# Reading a nanobody interface, substitution by substitution

A tryptophan, with its broad aromatic ring, sits on a strand at the site explored here, among other strand residues and several loops. The target is an ABC-type transport auxiliary lipoprotein component domain-containing protein from Alcaligenaceae, possibly just one domain of it.

Target sequence: MKMRSAFLVLTLALAGCGVGRVGTPPSVFDLGADLRPALQLPARAPIALAYTSVPALSDSGIIWRVGDSAAPKSYATYRWASSPSDLVRQRLTERLSRQGPVLGERVNGQTPQLQVQLQQFEQVFAPDGASSQGRVVLQAVLVNGHKVLGQTRIAVQAPAPTQDAAGGVAALRQATDDAADQLAQWLATALPSAG

Starting nanobody (VHH): QVQLQESGGGLVQAGGSLRLSCAGSGRIEDFNIVAWFRQAPGKEREFVSSIDWIDDTTVYRDSVKGRFTIARDNAANAVYLQMNSLKPEDTAVYYCAAGDFERGRMYWGQGTQVTVSS

Predicted structure:
């Protein structure tokens, strides 16, 4: 009787310790600090940024897929600190600002408007699961008044160093910075020189 | 660790068929992807086919499309590779692999020999 009670007490103590260690909290990522050097581009006049994204990118899920599958998925235990839409808007604003002011909407009639839509922001695994890429797709239109000055589609990929969420995040950070740099370069060709 | 085991290999005449099976010590449906690879003597291991466990999206190496079919059976806790119209160049050790992208790991079976005589 008493020895059976002692075993029950010991079992309960071990179970309590094990239960407290069963779950892990979700891991949370952002794009980190902007440490990449600025491109050597001419100074430009102020622009207004009008930014949107496709609806799936307003959620904090870290999206992945295999190959060209039509079935995107999200990691179960990892998420973004804020939506991909917000993370990319912040990074684009930061990197584009290195050549001149980036203003919010509601600018005077002489300030060109750069309209950007984030269309893709995901990790794409090869069919064998042994490699993956971070893929970023932007659509951009530059408008002044009612006149379209230019339009471009920027699609970039960067290799993931590891085949997991952390590797996808590193690849998407690089692909976002690559996309921002391509957008800055395109913008320099689509705008008149600051002179 | 997860252990995978292939079965169903053997010797078959060209034009014949074999069905490979991949089963694991744990639930195979808990993986993000299950894939078949093969390695012929003196060659590197190459991808053959894969299936996404959630929505059954399948991918095939071009040289096996239309001849090989990958499928899962949750009740049997297995993934199958049906190999039809076999050719001598299909001769290899066939490996099953399961990907767990949440943990960044790929688990491998020990392999099963497939020999296609001409």
């Amino acid at each position: 009787m008493k020895m059976r009670s002692a075993f029950l007490v010991l079992t309960l103590a071990l179970a309590g310790c094990g239960v407290g260690r069963v779950g892990t909290p979700p891991s949370v990522f952002d794009l980190g600090a902007d440490l990449r050097p600025a491109l050597q581009l001419p100074a430009r006049a102020p622009i207004a940024l009008a930014y949107t994204s496709v609806p799936a990118l307003s959620d904090s899920g870290i999206i992945w897929r295999v190959g060209d599958s039509a079935a995107p998925k999200s990691y179960a235990t990892y998420r973004w600190a804020s939506s991909p839409s917000d993370l990319v808007r912040q990074r684009l604003t930061e990197r584009l600002s290195r050549q001149g002011p980036v203003l919010g909407e509601r600018v005077n009639g002489q300030t060109p408007q750069l309209q950007v839509q984030l269309q893709q922001f995901e990790q794409v695994f090869a069919p064998d699961g042994a490699s993956s890429q971070g893929r970023v797709v932007l659509q951009a239109v530059l408008v002044n008044g009612h006149k379209v000055l230019g339009q471009t589609r920027i699609a970039v990929q960067a290799p993931a160093p590891t085949q997991d969420a952390a590797g996808g995040v590193a690849a998407l950070r690089q692909a976002t910075d690559d996309a921002a740099d391509q957008l800055a370069q395109w913008l320099a060709t689509a705008l008149p020189s600051a002179g | 660790q997860v252990q995978l085991q292939e079965s169903g290999g053997g010797l078959v005449q060209a034009g014949g068929s074999l069905r490979l099976s991949c089963a694991g010590s744990g639930r195979i449906e808990d993986f993000n992807i299950v894939a078949w690879f093969r390695q012929a003597p003196g060659k590197e291991r190459e991808f053959v086919s894969s299936i996404d466990w959630i929505d059954d999206t399948t991918v095939y190496r071009d040289s096996v499309k239309g001849r090989f079919t990958i499928a899962r059976d949750n009740a049997a806790n297995a993934v199958y590779l049906q190999m039809n119209s076999l050719k001598p160049e299909d001769t290899a050790v066939y490996y099953c692999a399961a990907g767990d992208f949440e943990r960044g790991r790929m688990y491998w079976g020990q392999g099963t020999q497939v020999t296609v005589s001409s």

All structures and effects here come from computation, and none from experiment. Numbering runs sequentially along each chain, without an antibody scheme. Each mutant is a variant of the nanobody, built on the best design so far and compared with it.

## 1. I28L and I33L

Q: The starting design has no reliable pose, so its contacts are unknown. What happens when two CDR1 isoleucines become leucines?

A: The mutant ranks worse and is dropped. It also lacks a reliable pose, leaving no contacts to explain the result.

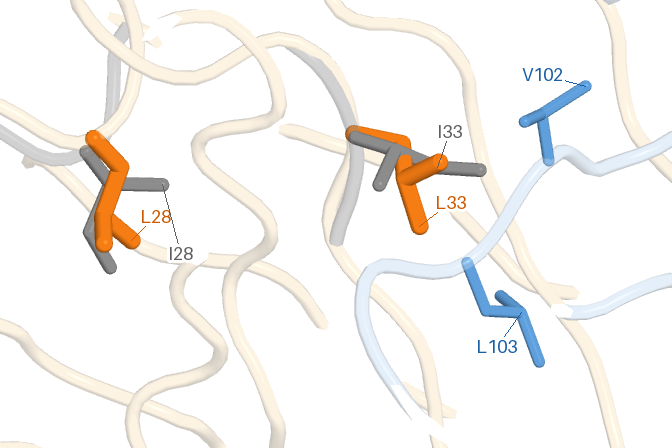
I28L and I33L near target V102 and L103, with the old binder laid onto the new pose, old side chains gray, new ones orange and target residues blue. Dashes in these pictures mark polar contacts in a single prediction; the discussion ignores those that don't recur across predictions.

## 2. D52L

Q: D52 in CDR2 has no known partners. What does replacing its charge with leucine do?

A: Predicted binding is far stronger, and D52L is kept. A credible pose emerges, with L52 against target W64 and V66. This greasy patch probably suits leucine better than a carboxylate, which is costly to remove from water.

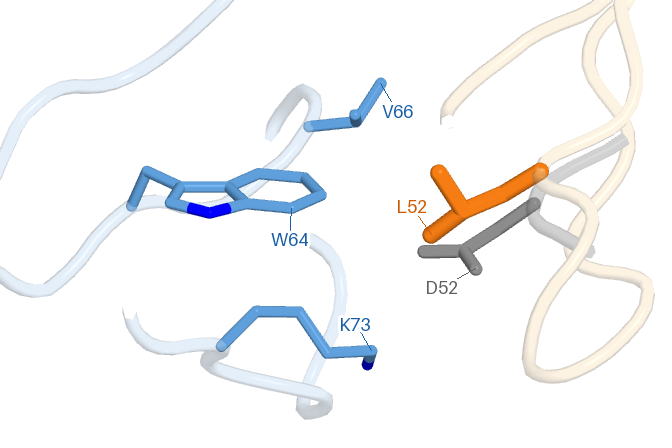
D52L with target W64, V66 and K73.

## 3. F101N

Q: F101 in CDR3 rests against target W64, F125 and G129. How does a small, polar asparagine fare there?

A: Predicted affinity falls sharply, so F101 stays. The pose becomes uncertain, suggesting that the target's aromatic rings need a sizeable nonpolar partner.

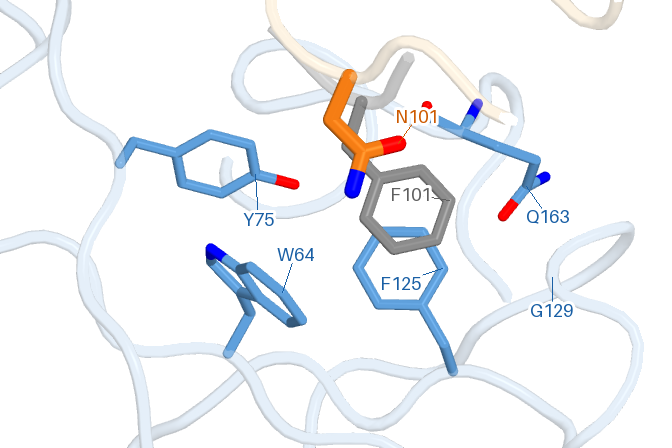
F101N laid onto the earlier pose, with target W64, Y75, F125, G129 and Q163.

## 4. N32D and I33L

Q: In CDR1, N32 lies against target W64 and I33 against target G129. What follows from changing both?

A: The pair is predicted to improve binding and is carried forward. D32 keeps the W64 contact and forms a salt bridge with target K73, while L33 only grazes target P127 and G129.

Elsewhere, binder D55 trades its own K73 salt bridge for a hydrogen bond to target S69. Binder I54 gains contact with target A71 and binder E102 with target T77, while binder M106 loses its packing against target A130. The new charge pairing may help, but neither substitution is tested alone.

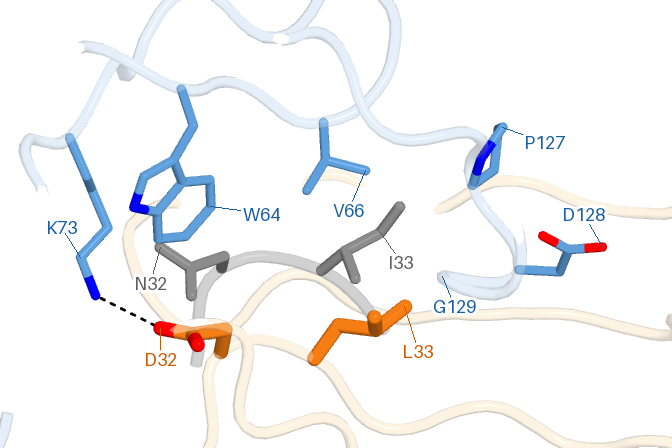
N32D and I33L with target W64, V66, K73, P127, D128 and G129.

## 5. T57S

Q: T57 in CDR2 brushes target S69. Does its methyl group matter?

A: The ranking is essentially unchanged, and the mutant is not adopted. S57 makes the same faint contact, so the methyl seems to contribute little.

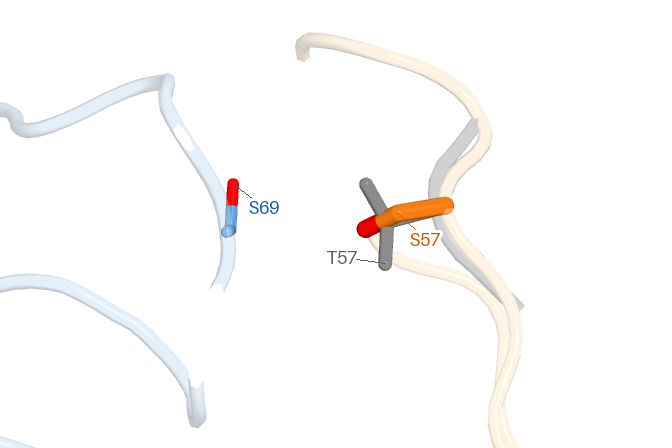
T57S with target S69.

## 6. G104D

Q: G104 in CDR3 lightly touches target Q163 and D164. What does an aspartate do here?

A: It brings a large predicted loss, and G104 remains. No dependable pose is found. Repulsion from target D164 is a plausible cause, as is crowding or the loss of glycine's backbone freedom.

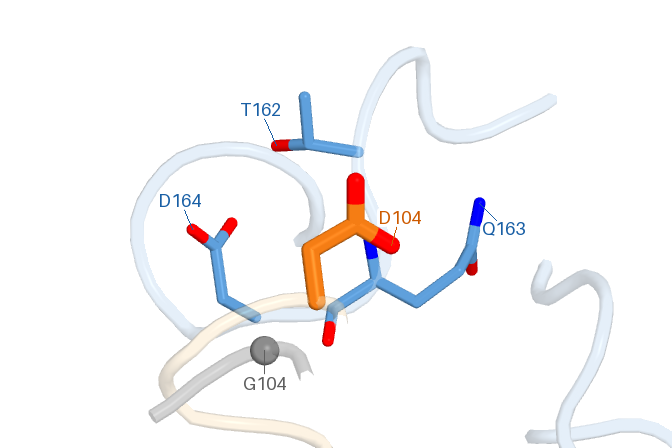
G104D with target T162, Q163 and D164.

## 7. I28L

Q: I28 in CDR1 makes no lasting contact with the target. What is the effect of I28L alone?

A: Predicted binding is about the same, so I28 stays. L28 finds no steady partner either, consistent with a position outside the interface.

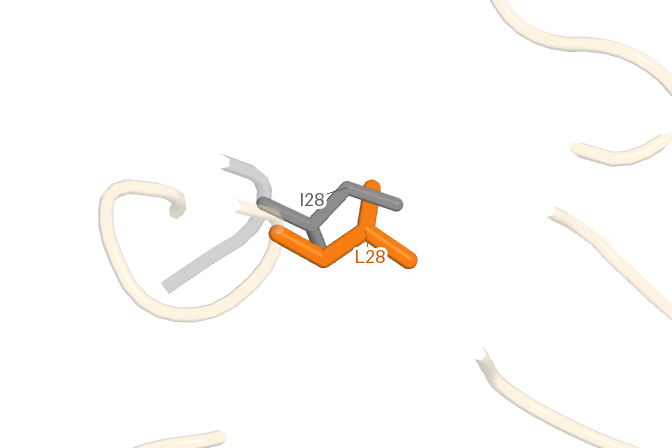
I28L, with no target residue close enough to draw.

## 8. L52D and G99F

Q: L52 leans on target V66, while G99 in CDR3 has no regular partner. What if they become aspartate and phenylalanine?

A: The mutant ranks far worse and is discarded. Its pose cannot be trusted. Undoing D52L probably contributes, though the bulky ring at 99 may also interfere.

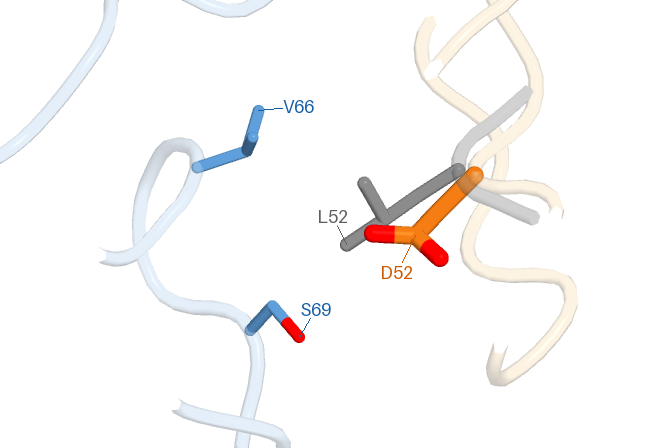
L52D laid onto the earlier pose, with target V66 and S69.

## 9. D100M, E102V and R103W

Q: E102 lies along target Y75, A76 and T77, hydrogen bonding to the backbone of A76 and T77 and to the T77 side chain. Its CDR3 neighbours D100 and R103 have no steady contacts. How do hydrophobic replacements perform?

A: Predicted affinity drops steeply, and none is kept. The nanobody adopts a different pose, with V102 skimming target Q90, W103 against target R89 and M100 still unengaged. Losing the glutamate's hydrogen bonds may release the earlier pose, but the substitutions cannot be separated.

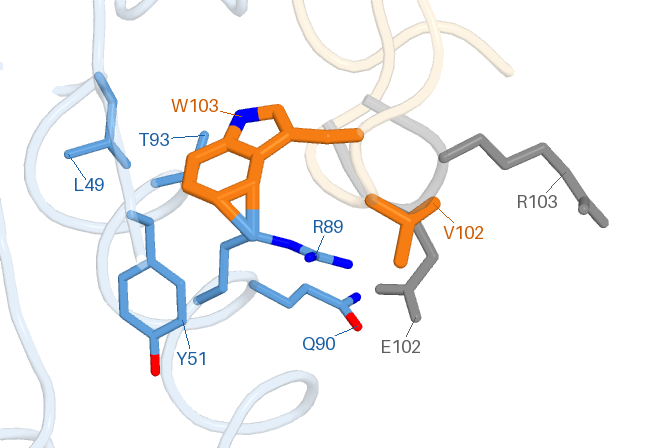
E102V and R103W, with the old binder laid onto the new pose near target L49, Y51, R89, Q90 and T93.

## 10. T57S, G99N and M106Q

Q: T57 grazes target S69, G99 has no steady contact, and M106 in CDR3 brushes target D128 and G129. What comes of changing them together?

A: The result is a predicted gain, and all three are carried forward. N99 lies against target G129 and hydrogen bonds to its backbone, while Q106 bonds to the backbone of target D128. S57 still just skims S69. Since T57S alone was neutral, the amides likely help by engaging the loop's backbone, though their separate shares are unknown.

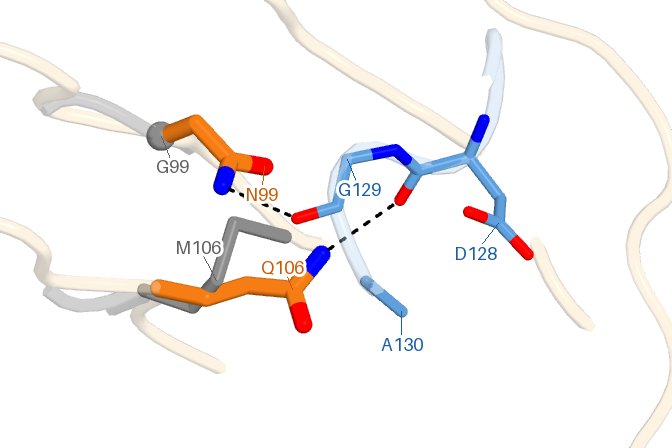
G99N and M106Q with target D128, G129 and A130.

## 11. L52D, N99P and Q106T

Q: L52 contacts target V66, and N99 and Q106 bond to the backbone of target G129 and D128, respectively. How do aspartate, proline and threonine compare?

A: Predicted binding is much weaker, and the mutant is set aside. D52 gains a hydrogen bond to target S69 and a salt bridge with target K73, but P99 only grazes G129 and T106 has no lasting contact.

Binder F101 loses target V66, while binder D32 adds packing against K73 and binder E102 against target Y78. The new contacts apparently cannot repay the lost nonpolar packing and backbone bonds.

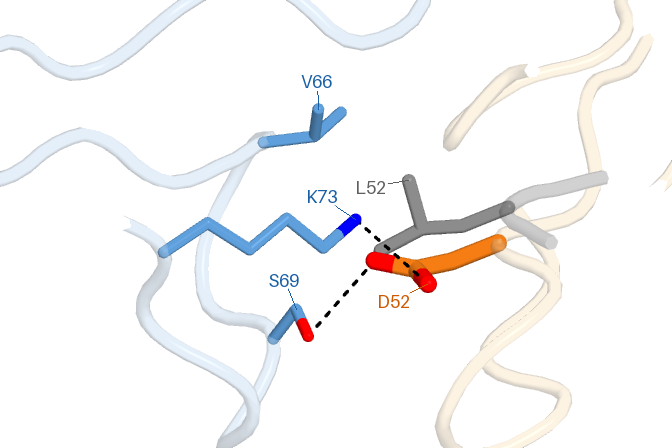
L52D with target V66, S69 and K73.

## 12. S57N and E102L

Q: S57 brushes target S69, and E102 rests on target Y75 and A76 while hydrogen bonding to A76 and T77. What do asparagine and leucine bring?

A: The pair is predicted to impair binding severely and is not kept. N57 skims target V66 and S69, and L102 meets target Y78 without the glutamate's bonds. Binder D32 loses its salt bridge to target K73, and binder I54 leaves target A71. E102L is the likelier cause, given how little position 57 touches, but it is not isolated.

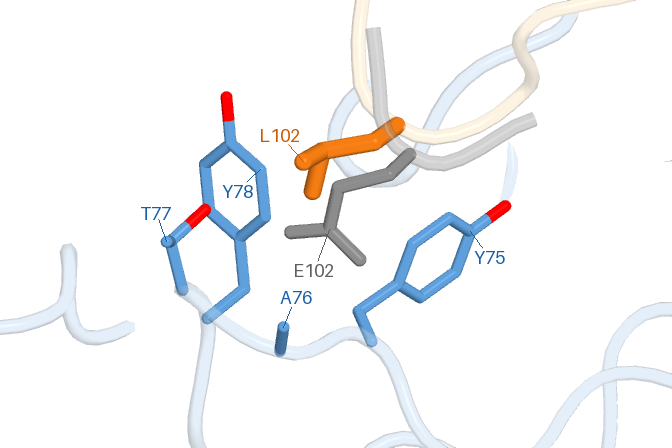
E102L with target Y75, A76, T77 and Y78.

## 13. Q106Y

Q: Q106 hydrogen bonds to the backbone of target D128. How does tyrosine do in its place?

A: It ranks far worse, so Q106 stays. Y106 bonds to the same backbone, and the contacts do not explain the drop.

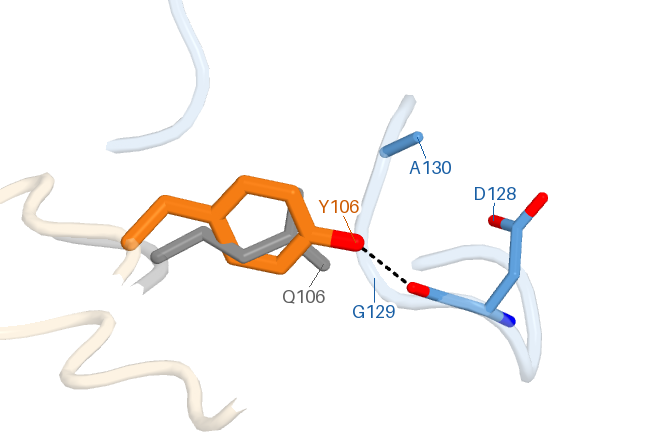
Q106Y with target D128, G129 and A130.

## 14. Q106R

Q: How does arginine compare with Q106 and its bond to the target D128 backbone?

A: Predicted affinity holds roughly level, and Q106 is retained. R106 bonds to the backbone of target D128 and G129 and rests against G129. A flexible polar side chain seems to suit this spot, though the added contacts bring no clear benefit.

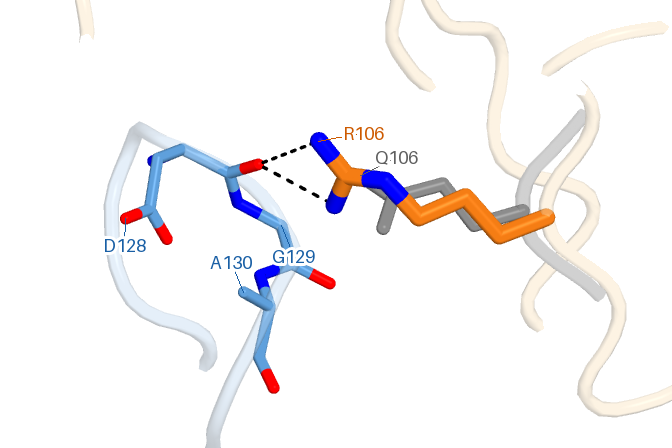
Q106R with target D128, G129 and A130.

## 15. F101M

Q: F101 now contacts target W64, V66, F125 and G129. What happens with methionine?

A: The mutant ranks about the same, and F101 stays. M101 keeps W64 and F125 but not V66 or G129. Alongside F101N, this suggests that nonpolar bulk matters more than aromaticity.

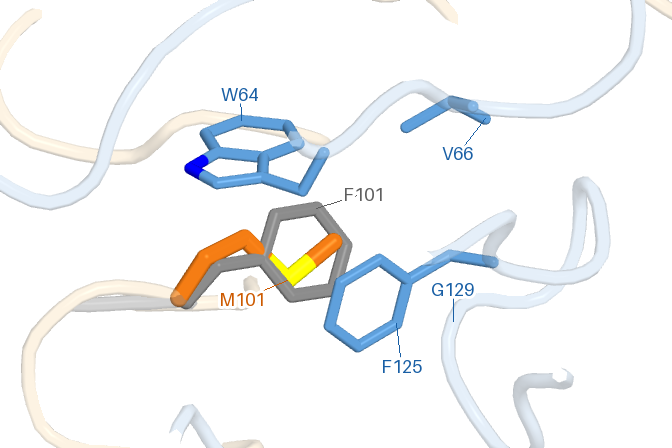
F101M with target W64, V66, F125 and G129.

## 16. L52M and E102L

Q: L52 sits against target V66, and E102 hydrogen bonds to target A76 and T77 beside Y75. How do methionine and leucine fare?

A: Predicted binding is far weaker, and the mutant is dropped. No reliable pose remains. E102L also featured in the steep loss of mutant 12, which casts suspicion on it, but L52M may contribute.

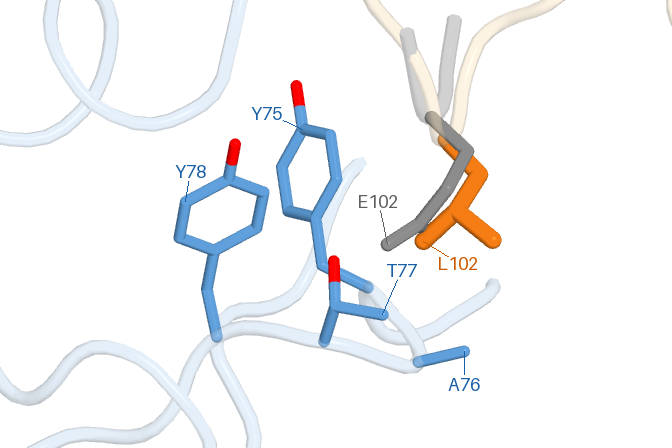
E102L laid onto the earlier pose, with target Y75, A76, T77 and Y78.

## What this target wants from a binder

The best design overall is mutant 10, carrying N32D, I33L, D52L, T57S, G99N and M106Q. It ranks far better than the start, and its modelled interface is confident.

Final sequence: QVQLQESGGGLVQAGGSLRLSCAGSGRIEDFDLVAWFRQAPGKEREFVSSILWIDDSTVYRDSVKGRFTIARDNAANAVYLQMNSLKPEDTAVYYCAANDFERGRQYWGQGTQVTVSS

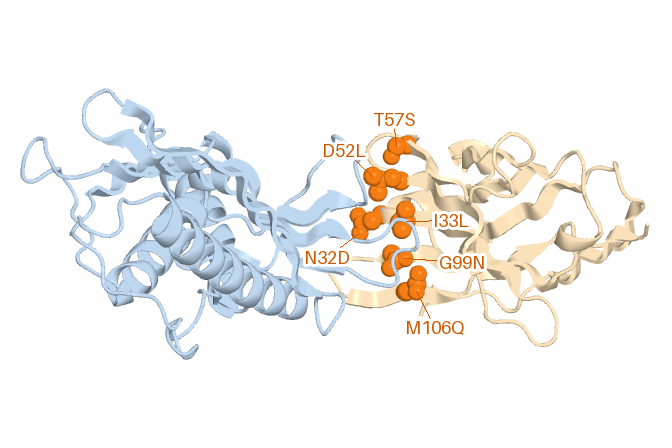
The final complex, with the target pale blue, the binder pale orange and side chains that differ from the start as orange spheres.

The predictions favor nonpolar side chains against target W64, V66 and F125: leucine at binder position 52, and phenylalanine or methionine at 101. Around this patch they favor well-placed polar groups, with D32 paired to target K73 and E102 bonded to target A76 and T77. Binder N99 and either glutamine or arginine at 106 engage the backbone of target D128 and G129. The support for D32, N99 and E102 comes from combined substitutions and is less direct.

Unchanged binder residues complete the modelled interface. Framework F37 and F47, with CDR2 S50 and V59, meet the target loop at P127 and D128, while I54 and D55 engage the stretch from target S69 to K73. Binder positions 28 and 57 tolerate the conservative changes tried.

The predictions argue against aspartate at 52 or 104, asparagine at 101 and tyrosine at 106. Every mutant with a hydrophobic residue in place of E102 also ranks far worse, though always with other substitutions present.